# Interface mutations in a minibinder against ribosomal protein eL33y

The binder covers a sheet of strands and its adjoining loops on the large ribosomal subunit protein eL33y of Arabidopsis thaliana. This surface mixes aromatic and aliphatic side chains with several arginines. The binder is a 64-residue protein of three helices. Every statement about binding here derives from a computed assessment of a predicted structure, and nothing is measured.

Target sequence: MVKGRQGERVRLYVRGTILGYKRSKSNQYPNTSLVQIEGVNTQEEVNWYKGKRMAYIYKAKTKKNGSHYRCIWGKVTRPHGNSGVVRAKFTSNLPPKSMGSRVRVFMYPSNI

Starting binder sequence: DSQLLRYLIQFMNYMSEGDDAGFKVIADEARRYIRDVEERGIVLAEYEQEIIDVIEELIELQEQ

Folding the sequences together gives this model.
Amino acid sequence: MVKGRQGERVRLYVRGTILGYKRSKSNQYPNTSLVQIEGVNTQEEVNWYKGKRMAYIYKAKTKKNGSHYRCIWGKVTRPHGNSGVVRAKFTSNLPPKSMGSRVRVFMYPSNI
Amino acid sequence: DSQLLRYLIQFMNYMSEGDDAGFKVIADEARRYIRDVEERGIVLAEYEQEIIDVIEELIELQEQ
């Protein structure tokens, strides 16, 4: 039972893992990927996350001295199947190396 | 909405755009704000403390 509305502490984000691409035959849509959100195991739980933003944060080592962290924004769109996997649209294509990597799924409403 | 949440959103947007100069400007501003909050003894909600932790983490990563 989800209790986040009745005084349960609001967390900033939860962890997710990028599972793979959801290929689109049309190039008109942003890249869609499959994400497993930690602790989310049912389609009903996925519905709570609809509209939440997520960030794939990665290190872009090749450009400068030290490190430069970048992010690619994504947004939970809908369930994928019945086992708690979500479909998320990302603002740009996730690189193949992102498979198996973490994303931060933010619990605050997107840009409200 | 908390000013800290606004800073966090700005950090993430600058990272998404690859705007290192914007990130540095907002990092300086956020550090001063956090210091001011601490000096004034303002009591923060627990999620606001988590925002500070994330902001500081992101700044440390970019400064490396």
């Amino acid at each position: 039972m989800v209790k986040g509305r009745q005084g349960e502490r609001v967390r900033l984000y939860v962890r997710g893992t990028i599972l793979g691409y959801k290929r689109s035959k049309s190039n008109q849509y942003p890249n869609t990927s499959l994400v497993q959100i930690e602790g989310v195991n049912t389609q009903e739980e996925v519905n709570w996350y609809k509209g939440k933003r997520m960030a794939y944060i990665y290190k872009a080592k090749t450009k400068k001295n030290g490190s430069h962290y970048r992010c690619i924004w994504g947004k939970v769109t809908r369930p994928h199947g019945n086992s708690g996997v979500v479909r998320a649209k990302f603002t740009s294509n996730l690189p193949p190396k992102s498979m198996g990597s973490r994303v931060r799924v933010f619990m605050y409403p997107s840009n409200i | 909405d908390s000013q800290l949440l606004r800073y966090l959103i700005q950090f993430m947007n600058y990272m998404s755009e690859g705007d290192d100069a914007g990130f540095k400007v907002i990092a300086d501003e956020a550090r001063r704000y956090i210091r001011d909050v601490e000096e004034r003894g303002i009591v923060l909600a627990e999620y606001e403390q988590e925002i500070i932790d994330v902001i500081e983490e992101l700044i440390e990563l970019q400064e490396q």

In the starting model, binder helix 1 lies across target Ile57, Cys71, Trp73 and Phe106. Helix 2 reaches target His68 and Arg70, while helix 3 runs from target Arg9 and Leu12 past Arg104 to Tyr69. All mutations are in the binder. Each mutant is made from and compared with the reference, meaning the best design so far, which is initially the starting binder.

## The central sheet and the polar contacts around it

The first mutant changes methionine 12 to tyrosine, methionine 15 to glutamine and glutamate 57 to tryptophan. In the reference, Met12 rests on target Ile57, Cys71, Trp73 and Phe106, Met15 covers target Ile57 and Tyr69 through Cys71, and Glu57 pairs with target Arg104. Predicted binding is greatly reduced. The binder has no reliable placement, possibly because nonpolar packing and a salt bridge are disturbed together.

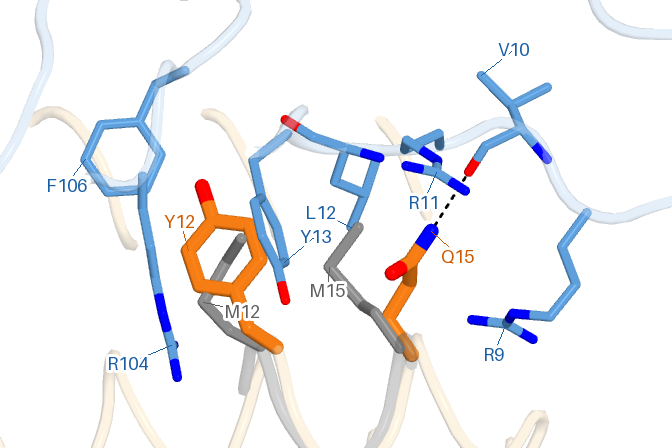
Methionine 12 to tyrosine and methionine 15 to glutamine near target Leu12, Tyr13 and Phe106, with the old binder overlaid on the new pose; old side chains are gray, new ones orange and target residues blue. The close-ups each come from a single predicted structure, whose polar contacts are dashed; only those that persist from model to model count as bonds in the text.

Glutamate 50 to valine is combined with glutamine 62 to tyrosine. The original side chains hydrogen-bond to the target backbone, at Leu12 and Tyr69 respectively. This mutant scores far below the reference, and its position on the target is uncertain. Valine has no side-chain group for hydrogen bonding, which may account for part of the loss.

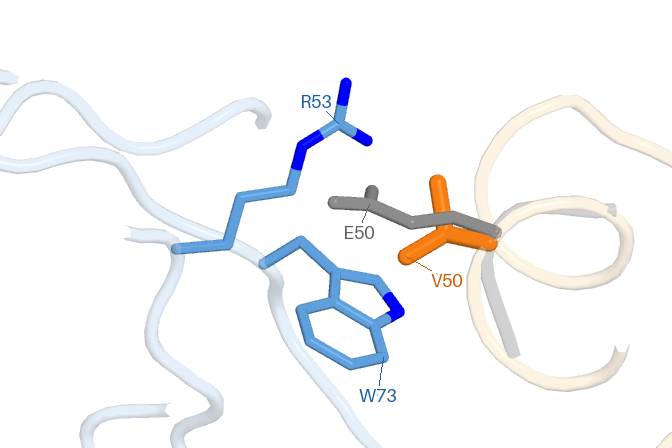
Glutamate 50 to valine, with the old binder superposed on the new pose and target Arg53 and Trp73 drawn.

The next mutant carries aspartate 1 to phenylalanine, methionine 12 to isoleucine and glutamate 50 to tryptophan. Asp1 only grazes target Ile112, whereas Met12 sits on the central sheet and Glu50 holds the backbone of target Leu12. The modelled interaction gets much weaker. No dependable arrangement emerges, and the three effects cannot be separated.

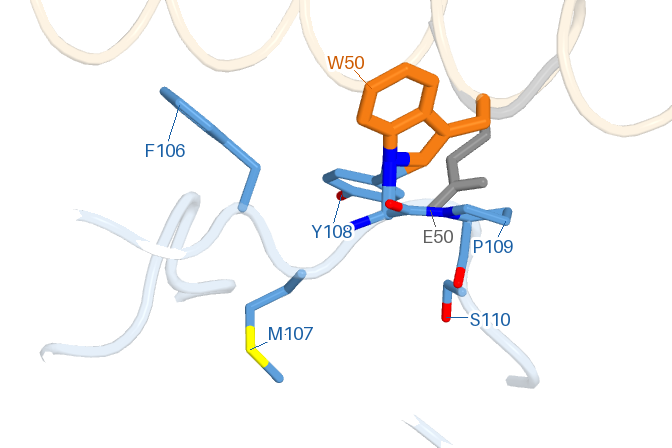
Glutamate 50 to tryptophan beside target Phe106 through Ser110, with the old binder overlaid on the new pose.

Glutamate 50 to glutamine alone alters the side chain that lies against target Leu12 and bonds to its backbone. The mutant is predicted to bind far more weakly, with no well-defined complex. Because glutamine is nearly the same size as glutamate, the carboxylate itself probably matters, as a strong hydrogen-bond acceptor beside an arginine-bearing loop.

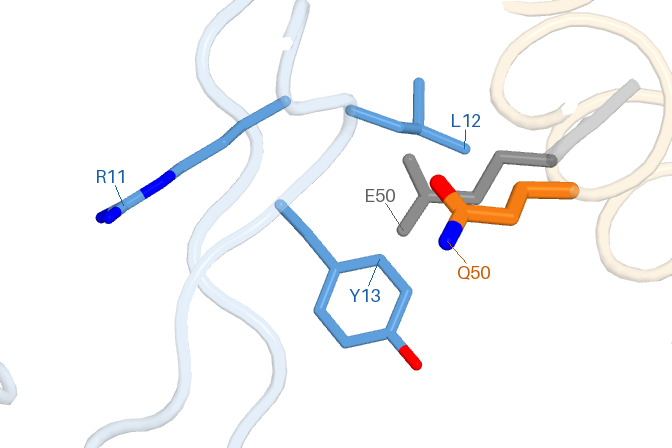
Glutamate 50 to glutamine with target Arg11, Leu12 and Tyr13.

Asparagine 13 to leucine replaces a hydrogen-bond partner of target Trp73. The mutation is expected to hurt severely, and the model cannot place the binder with confidence. Leucine has a similar branched shape but no polar group, which suggests that the hydrogen bond is important.

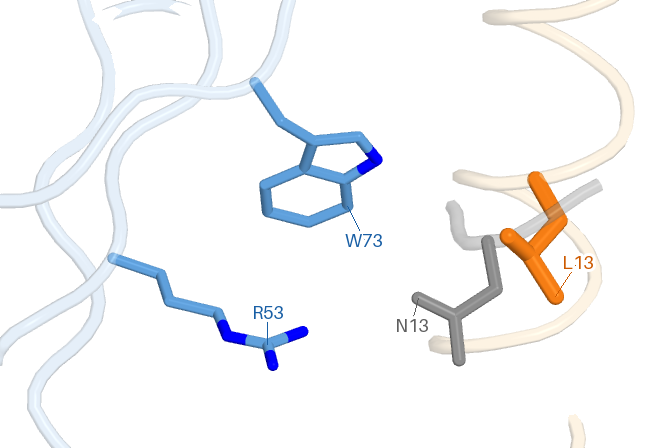
Asparagine 13 to leucine with target Arg53 and Trp73.

Along helix 3, one mutant joins glutamate 46 to serine, glutamate 57 to histidine and glutamine 62 to valine. The glutamates form salt bridges with target Arg9 and Arg104, respectively, and Gln62 bonds to the backbone of target Tyr69. Predicted binding falls sharply. The new contacts cannot be read reliably, but giving up three polar interactions along one helix is a plausible cause.

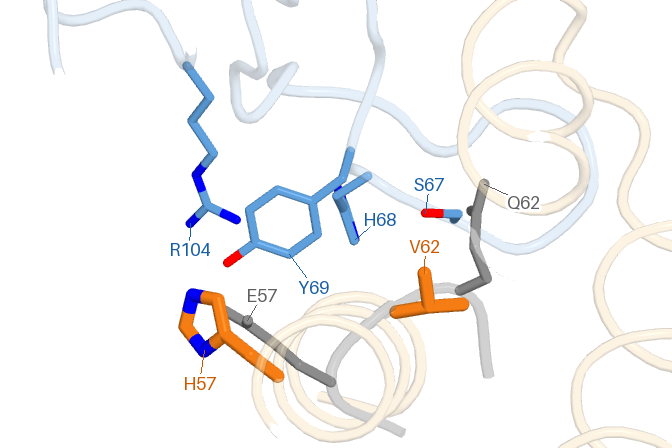
Glutamine 62 to valine and glutamate 57 to histidine with target Ser67, His68, Tyr69 and Arg104.

## The Tyr69 edge of the target and the neighboring sheet

Aspartate 20 to glutamate lengthens a side chain that hydrogen-bonds to target His68 and pairs with target Arg70. The mutant scores below the reference, and its docking is uncertain. Since the charge is preserved, the extra methylene may put the carboxylate out of register with these partners.

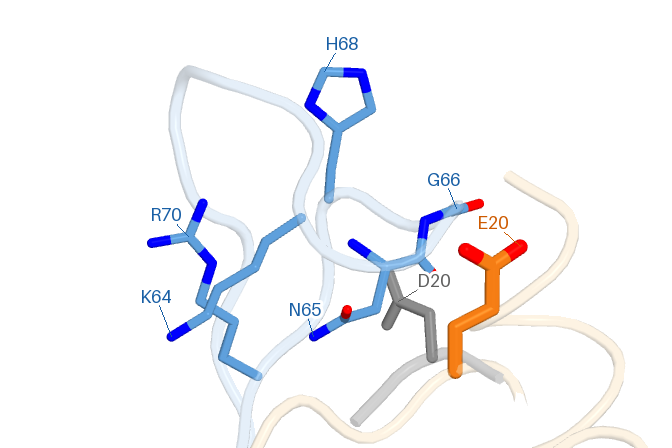
Aspartate 20 to glutamate with target Lys64, His68 and Arg70.

Methionine 12 to tryptophan and glutamine 62 to tryptophan replace, respectively, the contact with the central sheet and the bond to target Tyr69. Much weaker binding is predicted. The binder finds no convincing position, perhaps because rigid indole rings fit poorly where flexible side chains sit in the reference, although either mutation could be responsible.

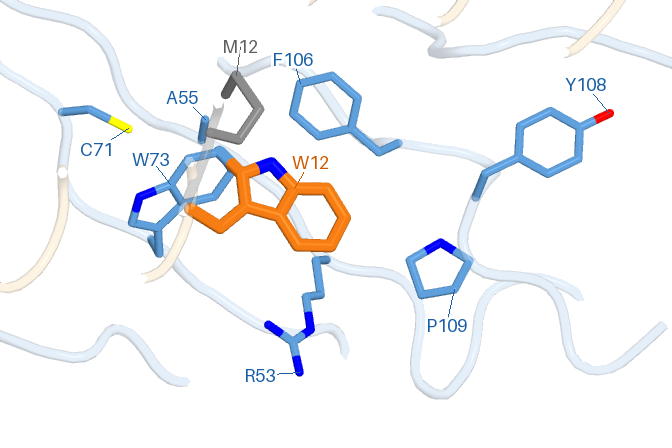
Methionine 12 to tryptophan among target Ala55, Cys71, Trp73 and Phe106.

Aspartate 20 to tryptophan is paired with glutamine 62 to methionine. Between them, the original residues make polar contacts with target His68, Tyr69 and Arg70. The modelled interaction gets weaker, and its geometry is unresolved. The likely cost is that tryptophan cannot form the salt bridge and methionine is a poor hydrogen-bond partner.

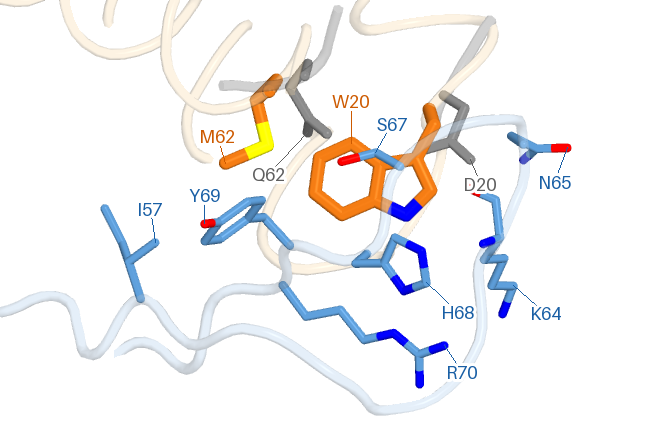
Aspartate 20 to tryptophan and glutamine 62 to methionine with target Lys64, His68, Tyr69 and Arg70.

Another mutant combines glycine 18 to glutamine with aspartate 20 to tyrosine. Gly18 only brushes target Arg70, the salt-bridge partner of Asp20. Predicted binding is essentially unchanged, so the starting binder remains the reference. Gln18 hydrogen-bonds to target Lys64, while Tyr20 lies along the same loop and bonds to the backbone of target Tyr69 and Arg70. These gains may be offset by loss of the salt bridge and of the backbone hydrogen bond between binder Met15 and target Cys71.

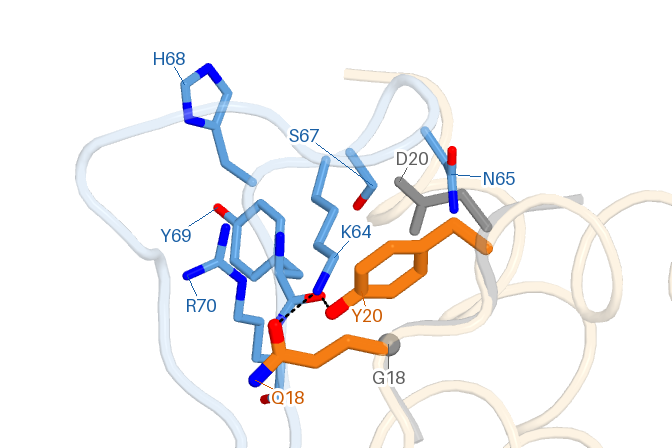
Aspartate 20 to tyrosine and glycine 18 to glutamine with target Lys64, Asn65, Tyr69 and Arg70.

## Helix 1 over target Trp73 and Phe106

Leucine 5 to valine, methionine 12 to leucine and glutamate 46 to tyrosine are made together. Leu5 touches target Tyr108, Met12 lies on the central sheet, and Glu46 pairs with target Arg9. Predicted binding is improved, and this mutant becomes the reference. Val5 now meets target Pro109, binder Leu12 rests on target Trp73 and Phe106, and Tyr46 has no persistent partner. Binder Tyr47 also gains contact with target Leu12. Leucine may suit the aromatic patch as a compact, helix-favoring residue, but no single mutation can be credited.

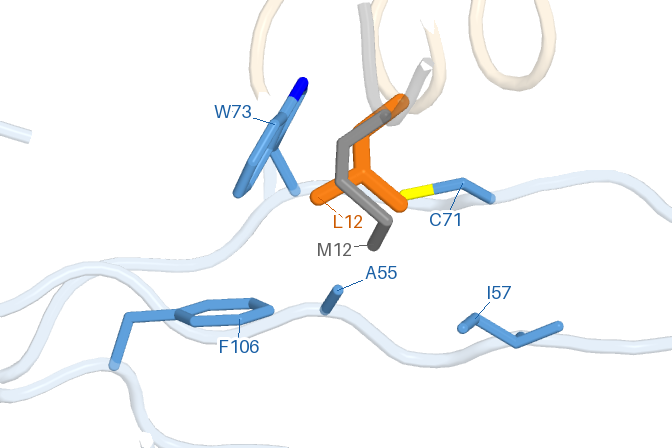
Methionine 12 to leucine with target Ile57, Cys71, Trp73 and Phe106.

On this background, asparagine 13 to threonine changes the residue that still hydrogen-bonds to target Trp73. The mutant scores far below the reference and has no trustworthy pose. Threonine is polar, but shorter and branched close to the backbone. Together with the leucine result, this suggests that the site needs both the reach and the polarity of the asparagine amide.

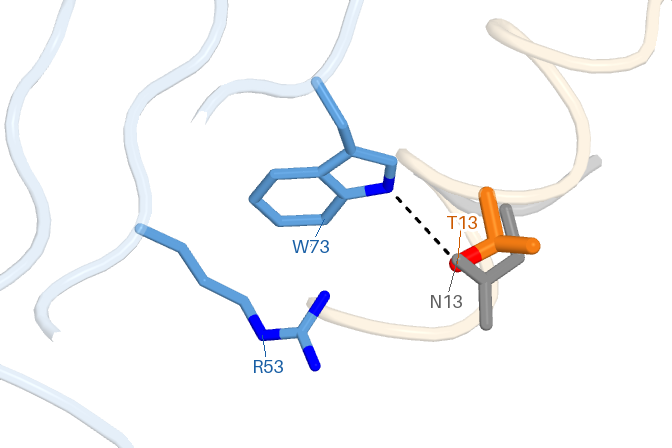
Asparagine 13 to threonine with target Arg53 and Trp73.

Serine 16 to alanine removes the hydroxyl from a residue lying against target Cys71. The modelled interaction stays about as strong, and the mutation is not retained. Ala16 keeps the same contact, with a few shifts elsewhere, so the hydroxyl appears dispensable.

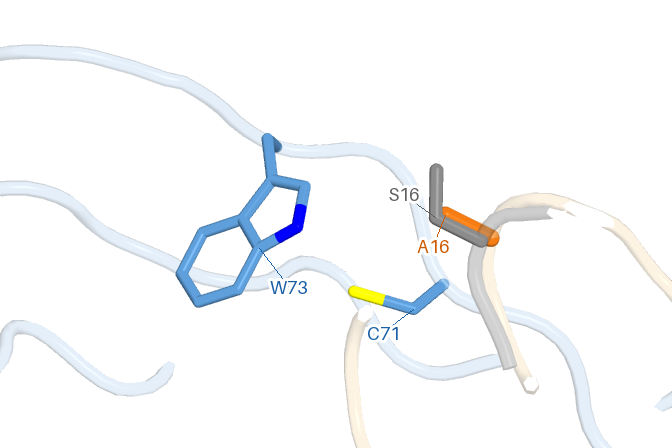
Serine 16 to alanine with target Cys71 and Trp73.

Isoleucine 9 to methionine alters a side chain that contacts Ile112 at the target's C terminus. The mutant is predicted to bind more tightly and becomes the new reference. Met9 reaches target Trp73, Phe106 and Pro109. In addition, binder Asp1 bonds to the backbone of target Ser110, and Val5 touches target Tyr108. The longer, unbranched chain probably extends the nonpolar cover over the aromatic patch already occupied by binder Leu12.

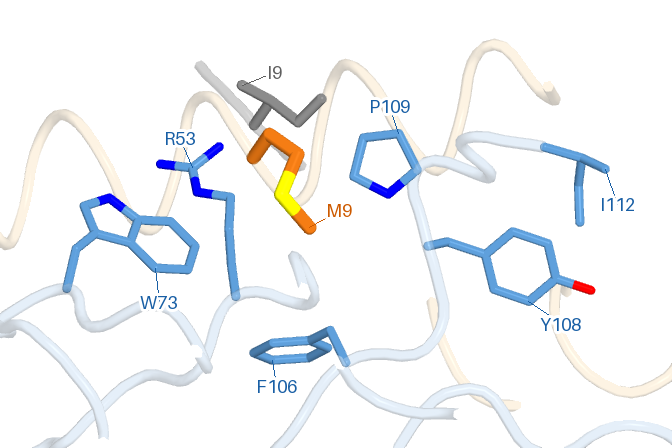
Isoleucine 9 to methionine with target Trp73, Phe106, Pro109 and Ile112.

Three aromatic residues enter through leucine 12 to phenylalanine, aspartate 20 to tyrosine and glutamate 57 to tyrosine. In the reference, binder Leu12 contacts target Cys71, Trp73 and Phe106, while the two acids pair with target Arg70 and Arg104. Predicted binding is strongly reduced. Phe12 adds contacts with target Ala55 and Ile57, Tyr20 lies on target Asn65 through Ser67, and Tyr57 leans on target Arg104. However, both salt bridges disappear, and binder Asp1 and Val5 lose their contacts with the target's C-terminal loop. The added packing apparently does not make up for these losses.

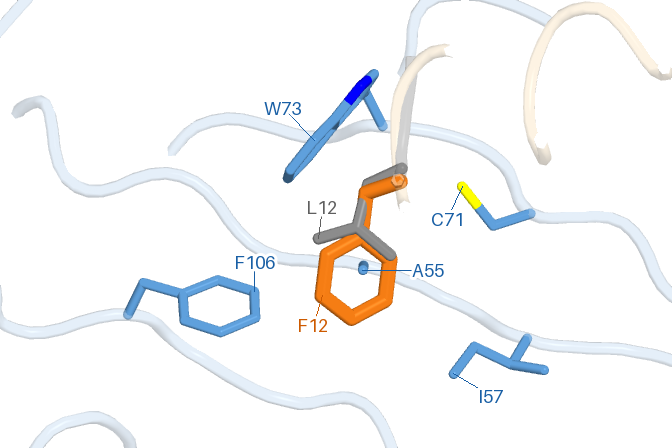
Leucine 12 to phenylalanine with target Ala55, Ile57, Cys71, Trp73 and Phe106.

## Helix 3 along target Leu12 and Arg104

Isoleucine 26 to leucine accompanies isoleucine 51 to alanine. Ile26, in helix 2, has no stable contact with the target, whereas Ile51 presses against target Leu12. The modelled interaction gets much stronger, and both mutations pass into the reference. Leu26 still has no target partner and Ala51 only skims target Leu12, so the contacts do not explain the gain. The helices may settle better against each other or the target, but neither mutation is tested alone.

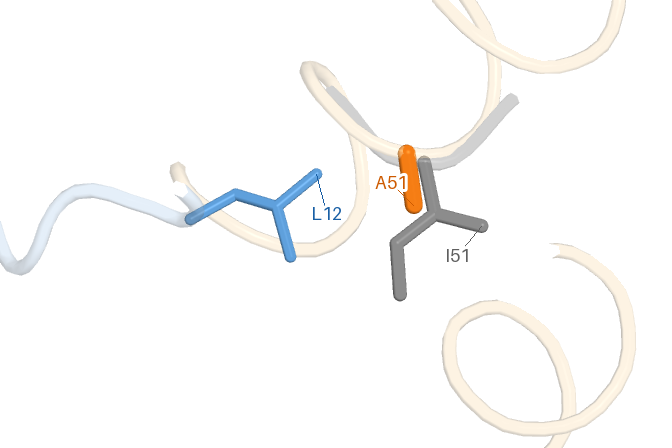
Isoleucine 51 to alanine beside target Leu12.

Valine 5 to tyrosine, serine 16 to isoleucine and tyrosine 47 to asparagine make up the next mutant. Val5 touches target Tyr108, Ser16 touches target Cys71, and Tyr47 spans target Leu12 and Tyr108. The combination is expected to hurt considerably, and it leaves the binding mode undefined. Crowding at binder positions 5 and 16 and loss of the ring at position 47 are all possible causes.

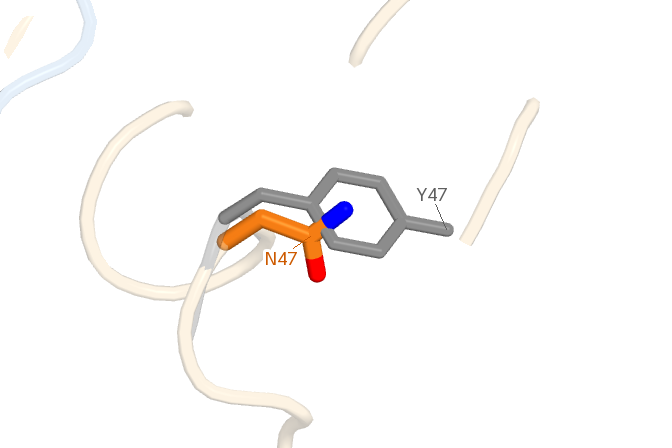
Tyrosine 47 to asparagine, with the old binder overlaid on the new pose and no target residue near enough to draw.

Lysine 24 to threonine is combined with glutamate 57 to arginine. Lys24 makes no lasting target contact, while Glu57 forms the salt bridge to target Arg104. This mutant scores below the reference. Neither new residue engages the target steadily, and although the binder's N terminus gains hydrogen bonds to target Tyr108, Met9 loses target Trp73 and Pro109. Placing a positive charge opposite an arginine is the likelier cause, though an effect of Thr24 is not excluded.

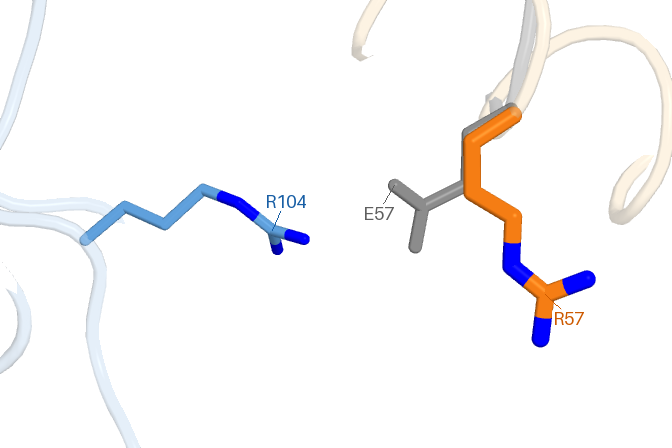
Glutamate 57 to arginine with target Arg104.

## The interface as a whole

The best design in the series carries leucine 5 to valine, isoleucine 9 to methionine, methionine 12 to leucine, isoleucine 26 to leucine, glutamate 46 to tyrosine and isoleucine 51 to alanine. It is predicted to bind far more tightly than the starting binder, and its interface is modelled with confidence.

Final binder sequence: DSQLVRYLMQFLNYMSEGDDAGFKVLADEARRYIRDVEERGIVLAYYEQEAIDVIEELIELQEQ

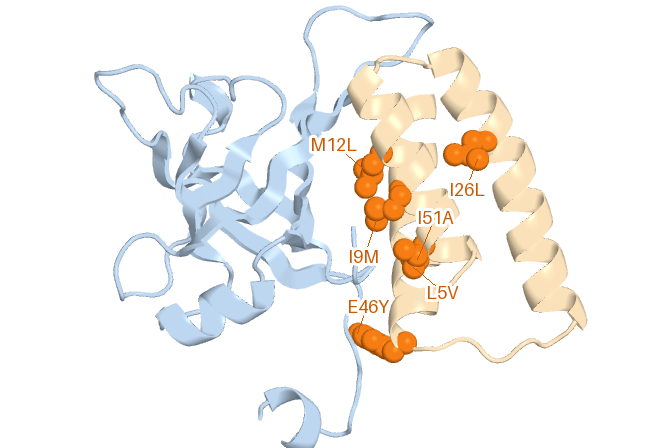
The whole final complex, with the target pale blue, the binder pale orange and side chains that differ from the start as orange spheres.

The predictions favor an aliphatic face on helix 1 laid over the target's aromatic patch. Methionine at binder position 9 and leucine at 12 share target Trp73 and Phe106, supported by binder Val5, Leu8 and Met15. A small residue at position 16, either serine or alanine, suffices against target Cys71. On helix 3, the favored design keeps Tyr47 against target Leu12 and Tyr108 and lays Tyr46 on target Arg9 and Arg11. Alanine at binder position 51 and leucine at 26 are favored as a pair, for reasons the contacts leave open.

Around this nonpolar center, the predictions favor precise polar side chains. Single mutations support binder Asn13 for target Trp73, Glu50 for the backbone of target Leu12 and, in the final model, Arg11, and Asp20 over glutamate for target Arg70. Evidence for binder Glu57 opposite target Arg104, and Gln62 at target Tyr69, is consistent but comes only from combined mutations. The predictions argue against even conservative replacements at binder positions 13 and 50 and, less directly, against aromatic rings at position 12, a positive charge at 57, and trading salt bridges for bulk.